# A minibinder against the edge strand of a YhcH/YjgK/YiaL family protein

The surface covered by the binder centred on a strand near the N-terminus of the target, a YhcH/YjgK/YiaL family protein from Oscillospiraceae. This strand offered backbone groups for pairing, and the neighbouring helices, strands and loops presented a mixture of hydrophobic and charged side chains. Variants of a 93-residue minibinder were compared in turn with the best design so far, termed the current lead. Nothing was measured in the laboratory; all structures and effects on binding were computed.

Target sequence: MEGVWLCVIFDSVKNACLYLGLNPRLDTALRFLADGKFAEQAAGRYVLQENDITCSRFTAETHPWEEGFFESHRKFFDIHVPLSSKELLLTAPIERLVPDGDFDEAADCQKFHAQPATVLALTPGMFAVCFPGDGHMPLVCEEGRGHVEKWIFKVRI

Starting binder sequence: GDFDILLEADEGKSEEATLQREYDASVDPEYIVKIYVEGIYAPVDGELVLKYLVLFVQRFKDEIFLNIAGAFDELDDAVDQAEYQLRLFRKRR

A model of the two together, with the target as the first chain:
């Protein structure tokens, strides 16, 4: 396959099992989403599979895209799952973005300056999988600041 | 694996994958952005089922970047998603 890269996938959690087969640990997380049991867990941090998959449920404030930054990760996939309200997730290939500082090994994070990019509207009941080449800026508001209760999964590559 | 299957269906190389809609979201000649709605056949419980995928295809330099933005049972729902995402993209210009 000449230079074709799979980037952010977003869909309803009901369709999560259409995307099995990419990575065994990602498969485990996608099955957990399709099961629906994640919605019954209280806010907090959890280890779904030791060394492989962690997840966190928390509430965060949304912001205009101009105030944010893109980030990418090299060791883990992100999965973003809003529970309470819509968030926008901006995304672009990291090749198109301007790095803001160096890769942070401890945080597994490269930051990039904000810029206009593809906008995904991520509503409750949906998920978005971010791969290493996906510069992503979640928690973006559309029309004024708000709050989103959400899960984030970290899935070892 | 399923990754390879998705890429094949996305490229219209599996069964009767068919292009339904195409939208141009590009604003920069060096960064092409297209949105497609494609009908594809996907295995669901051992049967091939027609799904309508919303795809973002971005070309930057010599690389192609593909996002899958949902799979829908009805074409109208996929078109609604594609047009909504196009509007969001254009609004941020």
């Amino acid at each position: 396959m000449e230079g074709v890269w799979l980037c952010v996938i977003f869909d309803s959690v009901k369709n999560a099992c259409l995307y099995l087969g990419l990575n065994p640990r990602l498969d485990t997380a996608l099955r957990f989403l399709a099961d629906g049991k994640f919605a019954e867990q209280a806010a907090g941090r959890y280890v779904l599979q030791e060394n492989d998959i962690t997840c966190s449920r928390f509430t965060a404030e949304t912001h205009p895209w101009e105030e944010g930054f893109f980030e990418s990760h090299r060791k883990f996939f992100d999965i973003h799952v809003p529970l309470s309200s819509k968030e926008l997730l901006l995304t672009a290939p990291i090749e198109r973005l301007v790095p803001d500082g160096d890769f942070d090994e401890a945080a597994d994070c490269q930051k990039f300056h904000a810029q206009p990019a593809t906008v995904l509207a991520l509503t409750p009941g949906m998920f978005a999988v971010c791969f290493p080449g996906d510069g992503h800026m979640p928690l973006v508001c559309e029309e004024g600041r708000g709050h989103v209760e959400k899960w984030i999964f970290k899935v070892r590559i | 694996g399923d990754f390879d299957i998705l890429l094949e269906a996305d490229e219209g190389k599996s069964e009767e994958a068919t292009l339904q809609r195409e939208y141009d979201a590009s604003v920069d000649p060096e960064y092409i952005v297209k949105i497609y709605v494609e009908g594809i056949y996907a295995p669901v419980d051992g049967e091939l089922v027609l799904k309508y995928l919303v795809l973002f295809v971005q070309r930057f330099k010599d690389e192609i970047f593909l996002n899958i933005a949902g799979a829908f049972d009805e074409l109208d729902d996929a078109v609604d998603q594609a047009e909504y995402q196009l509007r969001l993209f254009r609004k941020r210009r």

In the starting complex, binder strand 4 ran alongside the target's edge, with I64, L66, I68 and G70 forming backbone hydrogen bonds to the stretch from G3 to F10. Binder strand 3 rested against target E95, R96, T118 and L120, while helix 2 lay over the region from A117 to A121 and reached E142 and E143.

## The paired strand and its surroundings

When Y31F was modelled, the stability of the complex was essentially unaffected, and the starting design remained the current lead. The tyrosine in this binder loop lay against target R96, and phenylalanine did the same. The ring therefore appeared sufficient for this contact without its hydroxyl group.

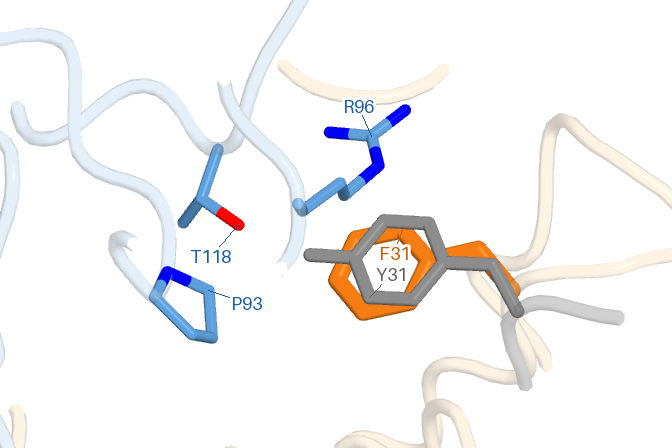
Binder mutation Y31F, with the old side chain in gray, the new one in orange, and target P93, R96 and T118 in blue. Each close-up shows one of several predicted models, with close polar atoms joined by dashes; some don't hold up in repeat predictions, and the text doesn't count them.

E63W, on binder strand 4, lowered predicted binding relative to the current lead and was dropped. Glutamate had both packed against target W5 and hydrogen-bonded to it. Tryptophan kept the packing and reached target E95, but the hydrogen bond disappeared, as did a salt bridge between binder K91 and target E143. The large indole may have been difficult to accommodate at this end of the strand.

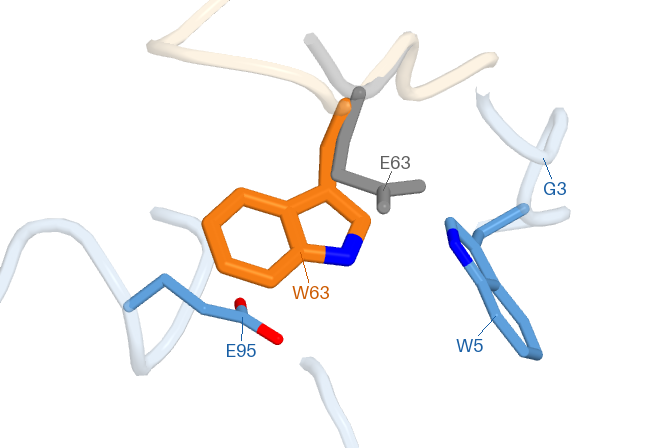
Binder mutation E63W beside target G3, W5 and E95.

I68L, further along strand 4, was predicted to weaken binding and was not retained. Both residues touched target L6, I9 and Y19 and paired with the backbone of V8 and F10, so the contacts did not explain the decline. One possibility is that isoleucine, which branches at its β-carbon, supported the strand conformation better than leucine.

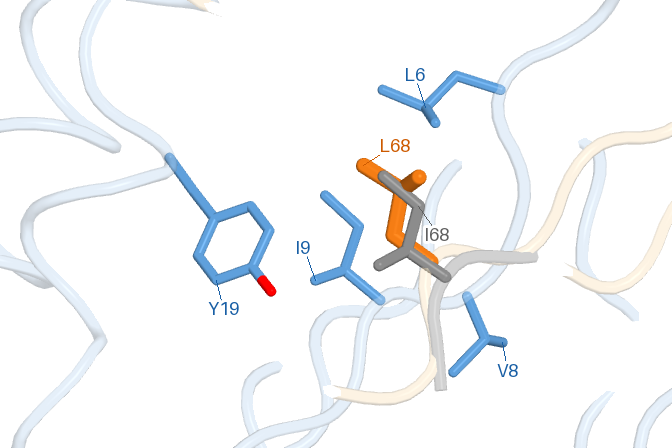
Binder mutation I68L among target L6, V8, I9 and Y19.

## Helix 1 and the target's helical flank

The D10A variant showed a large increase in predicted affinity and became the current lead. Neither aspartate nor alanine at this helix 1 position made a lasting contact with the target. Nearby, however, binder F3 gained packing against target I9 and Y19, and binder L6 against target L18, although the backbone bond from binder I68 to target V8 and the salt bridge from binder K91 to target E143 were lost. Alanine favours helices far more than aspartate and carries no charge, so the mutation may have acted indirectly, by settling helix 1 against the target.

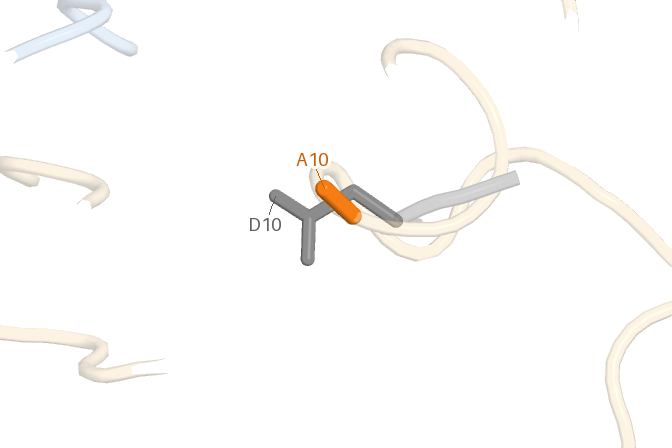
Binder mutation D10A, with no target residue near enough to be drawn.

## Strand 4 and helix 2

For E63Q together with Y84F, predicted binding stayed about level with the current lead, and neither was kept. Glutamine still lay against target W5 but lacked the glutamate's hydrogen bonds to W5 and the G3 backbone. On helix 2, phenylalanine preserved the contact with target A121 while giving up the tyrosine's hydrogen bond to K86. These bonds thus seemed dispensable, which suggested that the earlier penalty for E63W arose more from bulk than from lost hydrogen bonding.

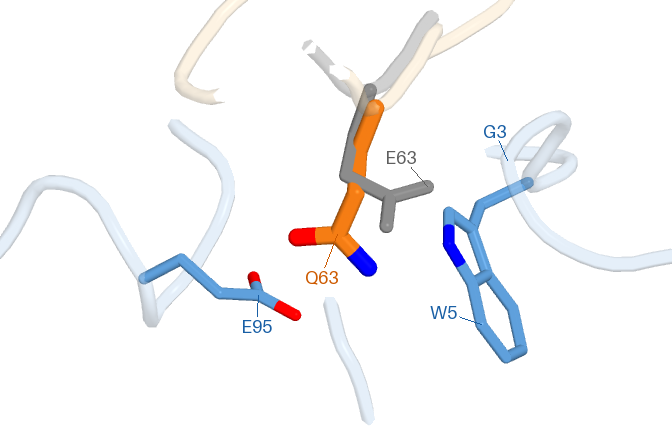
Binder mutation E63Q beside target G3, W5 and E95.

The next design combined A69L and R92Y. The outcome was an improvement in predicted binding, and both were carried forward. On strand 4, leucine maintained the alanine's contact with target F10 and extended to L120. On helix 2, R92 had touched target A117 and hydrogen-bonded to its backbone, but had also sat near the like charge of target R96. Tyrosine instead nestled against target W65, L88 and V119. Fuller hydrophobic burial and relief of repulsion were both plausible causes, but the contributions of the two mutations could not be separated.

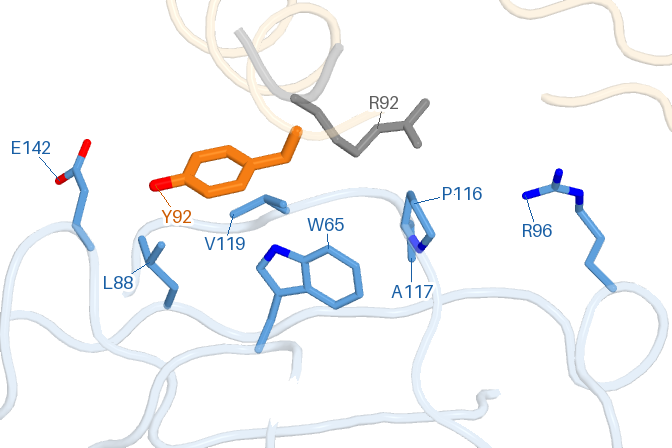
Binder mutation R92Y with the surrounding target residues, including W65, L88, R96, A117 and V119.

## The two ends of the paired strand

When L6M and D62K were modelled together, the complex was about as stable as before, and the current lead stood. Methionine on helix 1 touched target Y19 as well as L18, which leucine had already reached. In the loop before strand 4, lysine removed an acidic group from the vicinity of target E2 but only grazed E2 and G3. Both sites may have been too peripheral for these changes to matter.

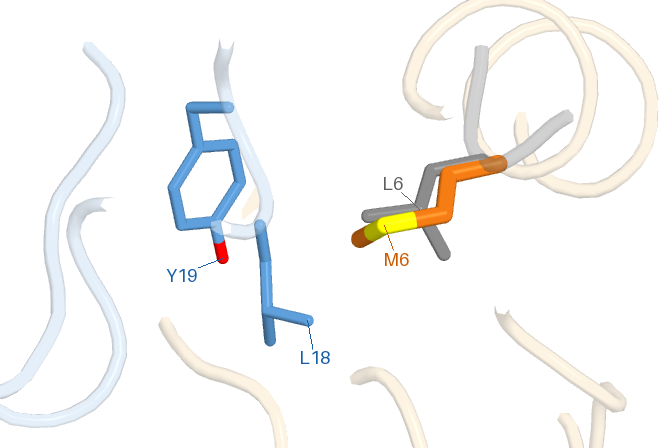
Binder mutation L6M beside target L18 and Y19.

R59Y with D62K on the binder left predicted binding flat, and the pair was set aside. R59, on strand 3, had formed a salt bridge with target E2, whereas tyrosine made no persistent contact. K62 now shared a backbone hydrogen bond with E2, and binder I64 shifted its packing from target E2 to M1. Either these changes offset one another, or contacts at the very tip of the target chain contributed little.

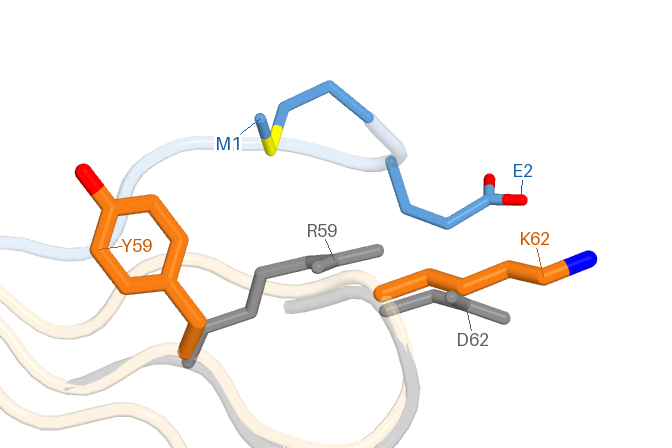
Binder mutations D62K and R59Y near target M1 and E2.

E63D combined with A71F was predicted to leave binding much as it was, and neither was adopted. Aspartate retained the contacts with target W5 and bonded to the G3 backbone, but lay close to the like-charged target E95. At the other end of strand 4, phenylalanine kept the backbone hydrogen bonds to target D11 and N15 and added packing against L18 and Y19. Binder L6 and F3 lost their contacts with those same residues, so the new ring may simply have replaced packing that helix 1 had supplied.

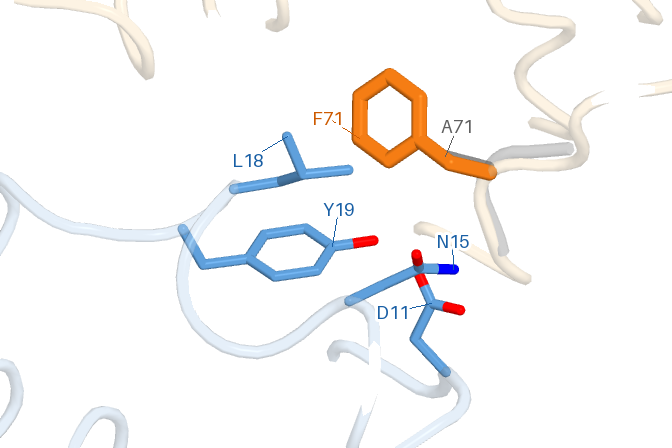
Binder mutation A71F with target D11, N15, L18 and Y19.

## The surfaces around target Y19 and R96

The variant carrying L53F and Q58E, both on strand 3, had higher computed affinity and became the current lead. L53 had made no sustained contact, whereas phenylalanine reached target Y19. Q58 had only brushed target P93, R96 and T118, whereas glutamate lay against P93 and formed a salt bridge with R96. Binder L7 also gained contacts with target V4 and L6, while some others, including the salt bridge from binder R59 to target E2, disappeared. Aromatic packing and charge pairing each suited their surroundings, though neither mutation was tested alone.

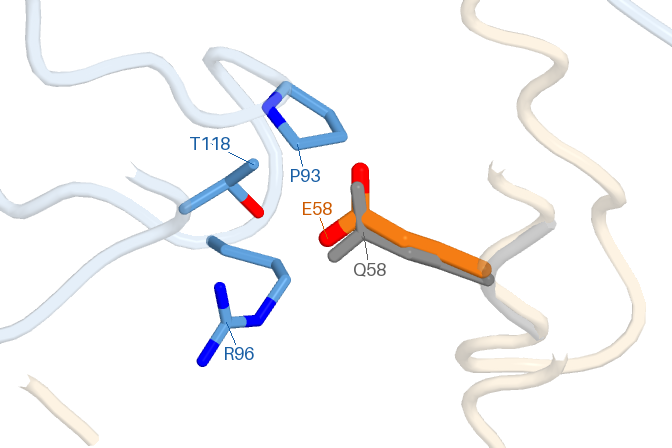
Binder mutation Q58E beside target P93, R96 and T118.

For F3V with L69V, predicted binding persisted largely unchanged, and the current lead was retained. Valine at position 3 still touched target L6 and L22 but no longer reached I9 or Y19. Valine at position 69 preserved the contacts with target F10 and L120. Binder F53 gained packing against target L18 and binder R59 recovered its salt bridge, which may have compensated for the missing ring.

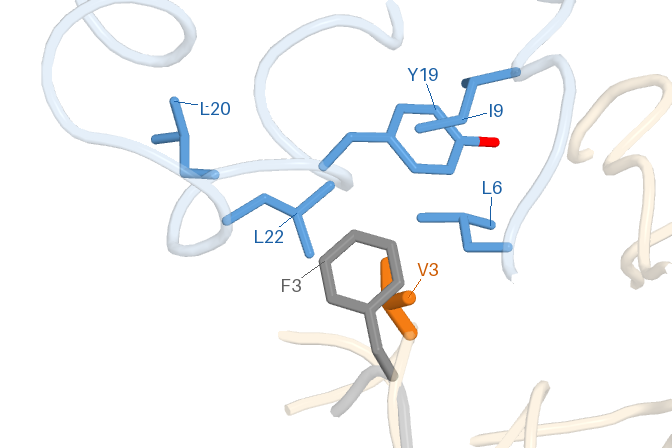
Binder mutation F3V among target L6, I9, Y19, L20 and L22.

## The strand backbone and the rim at helix 2

I64Q and G70H were then introduced together on strand 4. The result was a decline in predicted binding, and both were discarded. Glutamine remained against target V4 and paired with W5, but lost the isoleucine's backbone bond to G3. Histidine kept the glycine's backbone bond to target F10 and added contacts with D11 and M126. Helix 1 also changed partners, with binder L7 leaving target V4 and L6, and binder F3 reaching L20 and G21. A polar group beside V4, crowding where there had been no side chain, or both could have been responsible.

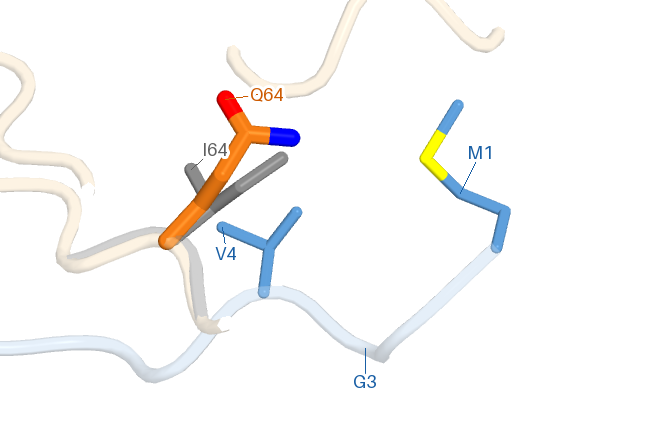
Binder mutation I64Q near target M1, G3 and V4.

When K91R was modelled, the complex was neither appreciably stabilised nor destabilised, so lysine stayed. On helix 2, lysine had formed a salt bridge with target E142, and arginine engaged both E142 and E143. The additional pairing may have earned little because water competes effectively for charges on surface loops.

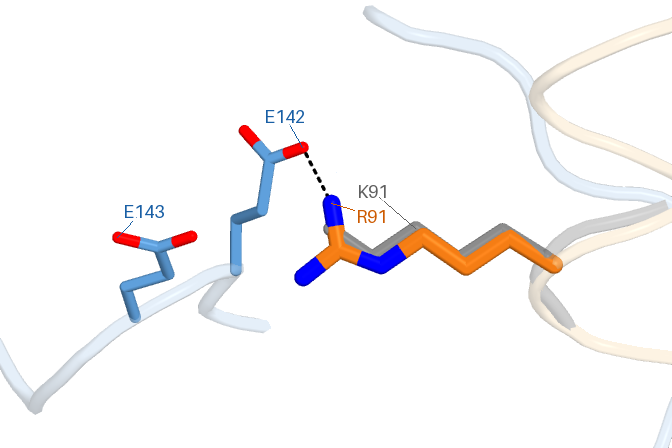
Binder mutation K91R beside target E142 and E143.

Y84W, also on binder helix 2, left predicted binding level with the current lead and was not taken forward. Tyrosine had rested against target A121, which the larger tryptophan scarcely touched. Together with the design containing Y84F, this suggested that the interface depended little on which aromatic residue occupied the position.

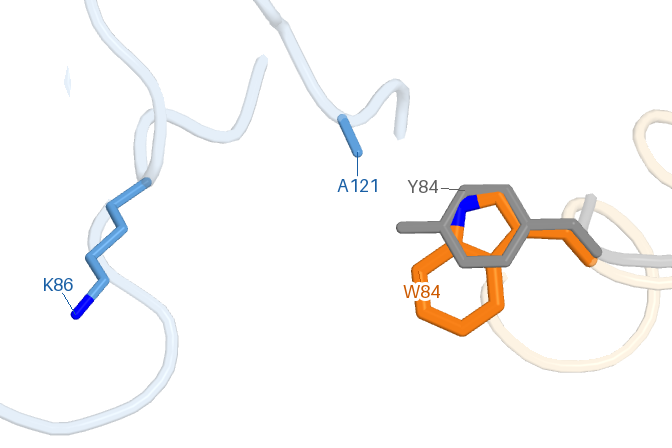
Binder mutation Y84W near target K86 and A121.

L66V, in the middle of strand 4, was predicted to leave binding essentially unchanged, and leucine was kept. Both residues formed the same backbone hydrogen bonds with target W5 and C7. The position appeared to act through its main chain, which valine could present equally well.

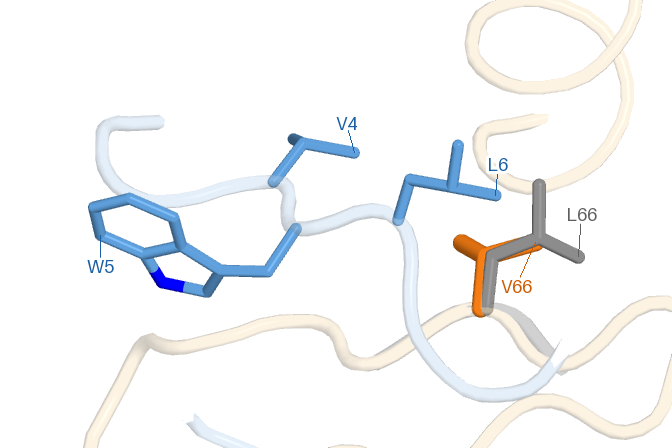
Binder mutation L66V alongside target V4, W5 and L6.

## The interface as a whole

The best design overall carried D10A, L53F, Q58E, A69L and R92Y. Its predicted binding was far better than that of the starting design, and its interface was modelled with confidence.

Final binder sequence: GDFDILLEAAEGKSEEATLQREYDASVDPEYIVKIYVEGIYAPVDGELVLKYFVLFVERFKDEIFLNILGAFDELDDAVDQAEYQLRLFRKYR

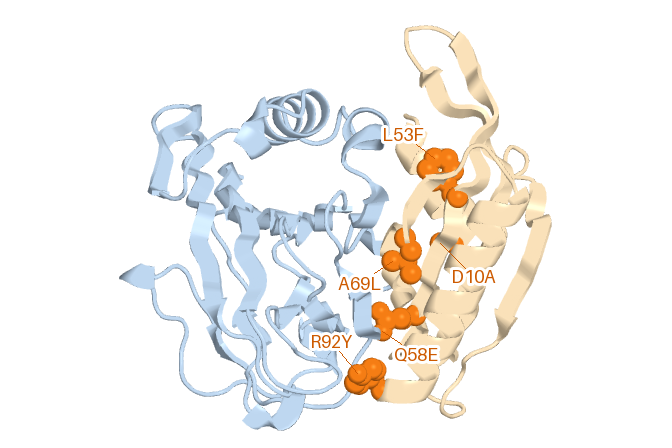
The final complex, with the target in pale blue, the binder in pale orange, and side chains that differ from the start as orange spheres.

The predictions favoured a binder whose strand 4 paired with the target's edge through the backbone of positions 64, 66, 68 and 70, supported by hydrophobic side chains. These were I64 against target V4, F65 against W5 and P93, I68 against L6, I9 and Y19, and leucine or valine at 69 against F10 and L120. The largest predicted gain came from alanine in place of aspartate at binder position 10, outside direct contact. On the flanks, the favoured mutations came in pairs: L69 accompanied by a tyrosine at 92 on the target's W65, L88 and V119 patch, and an aromatic ring at 53 on target Y19 accompanied by an acid at 58 facing R96.

The predictions argued against a bulky aromatic at binder position 63, where smaller polar residues were tolerated, against leucine at 68, and against glutamine at 64 combined with histidine at 70. Adjusting the charges facing target E2, E142 and E143, or exchanging aromatic residues at binder positions 31 and 84, offered little expected benefit.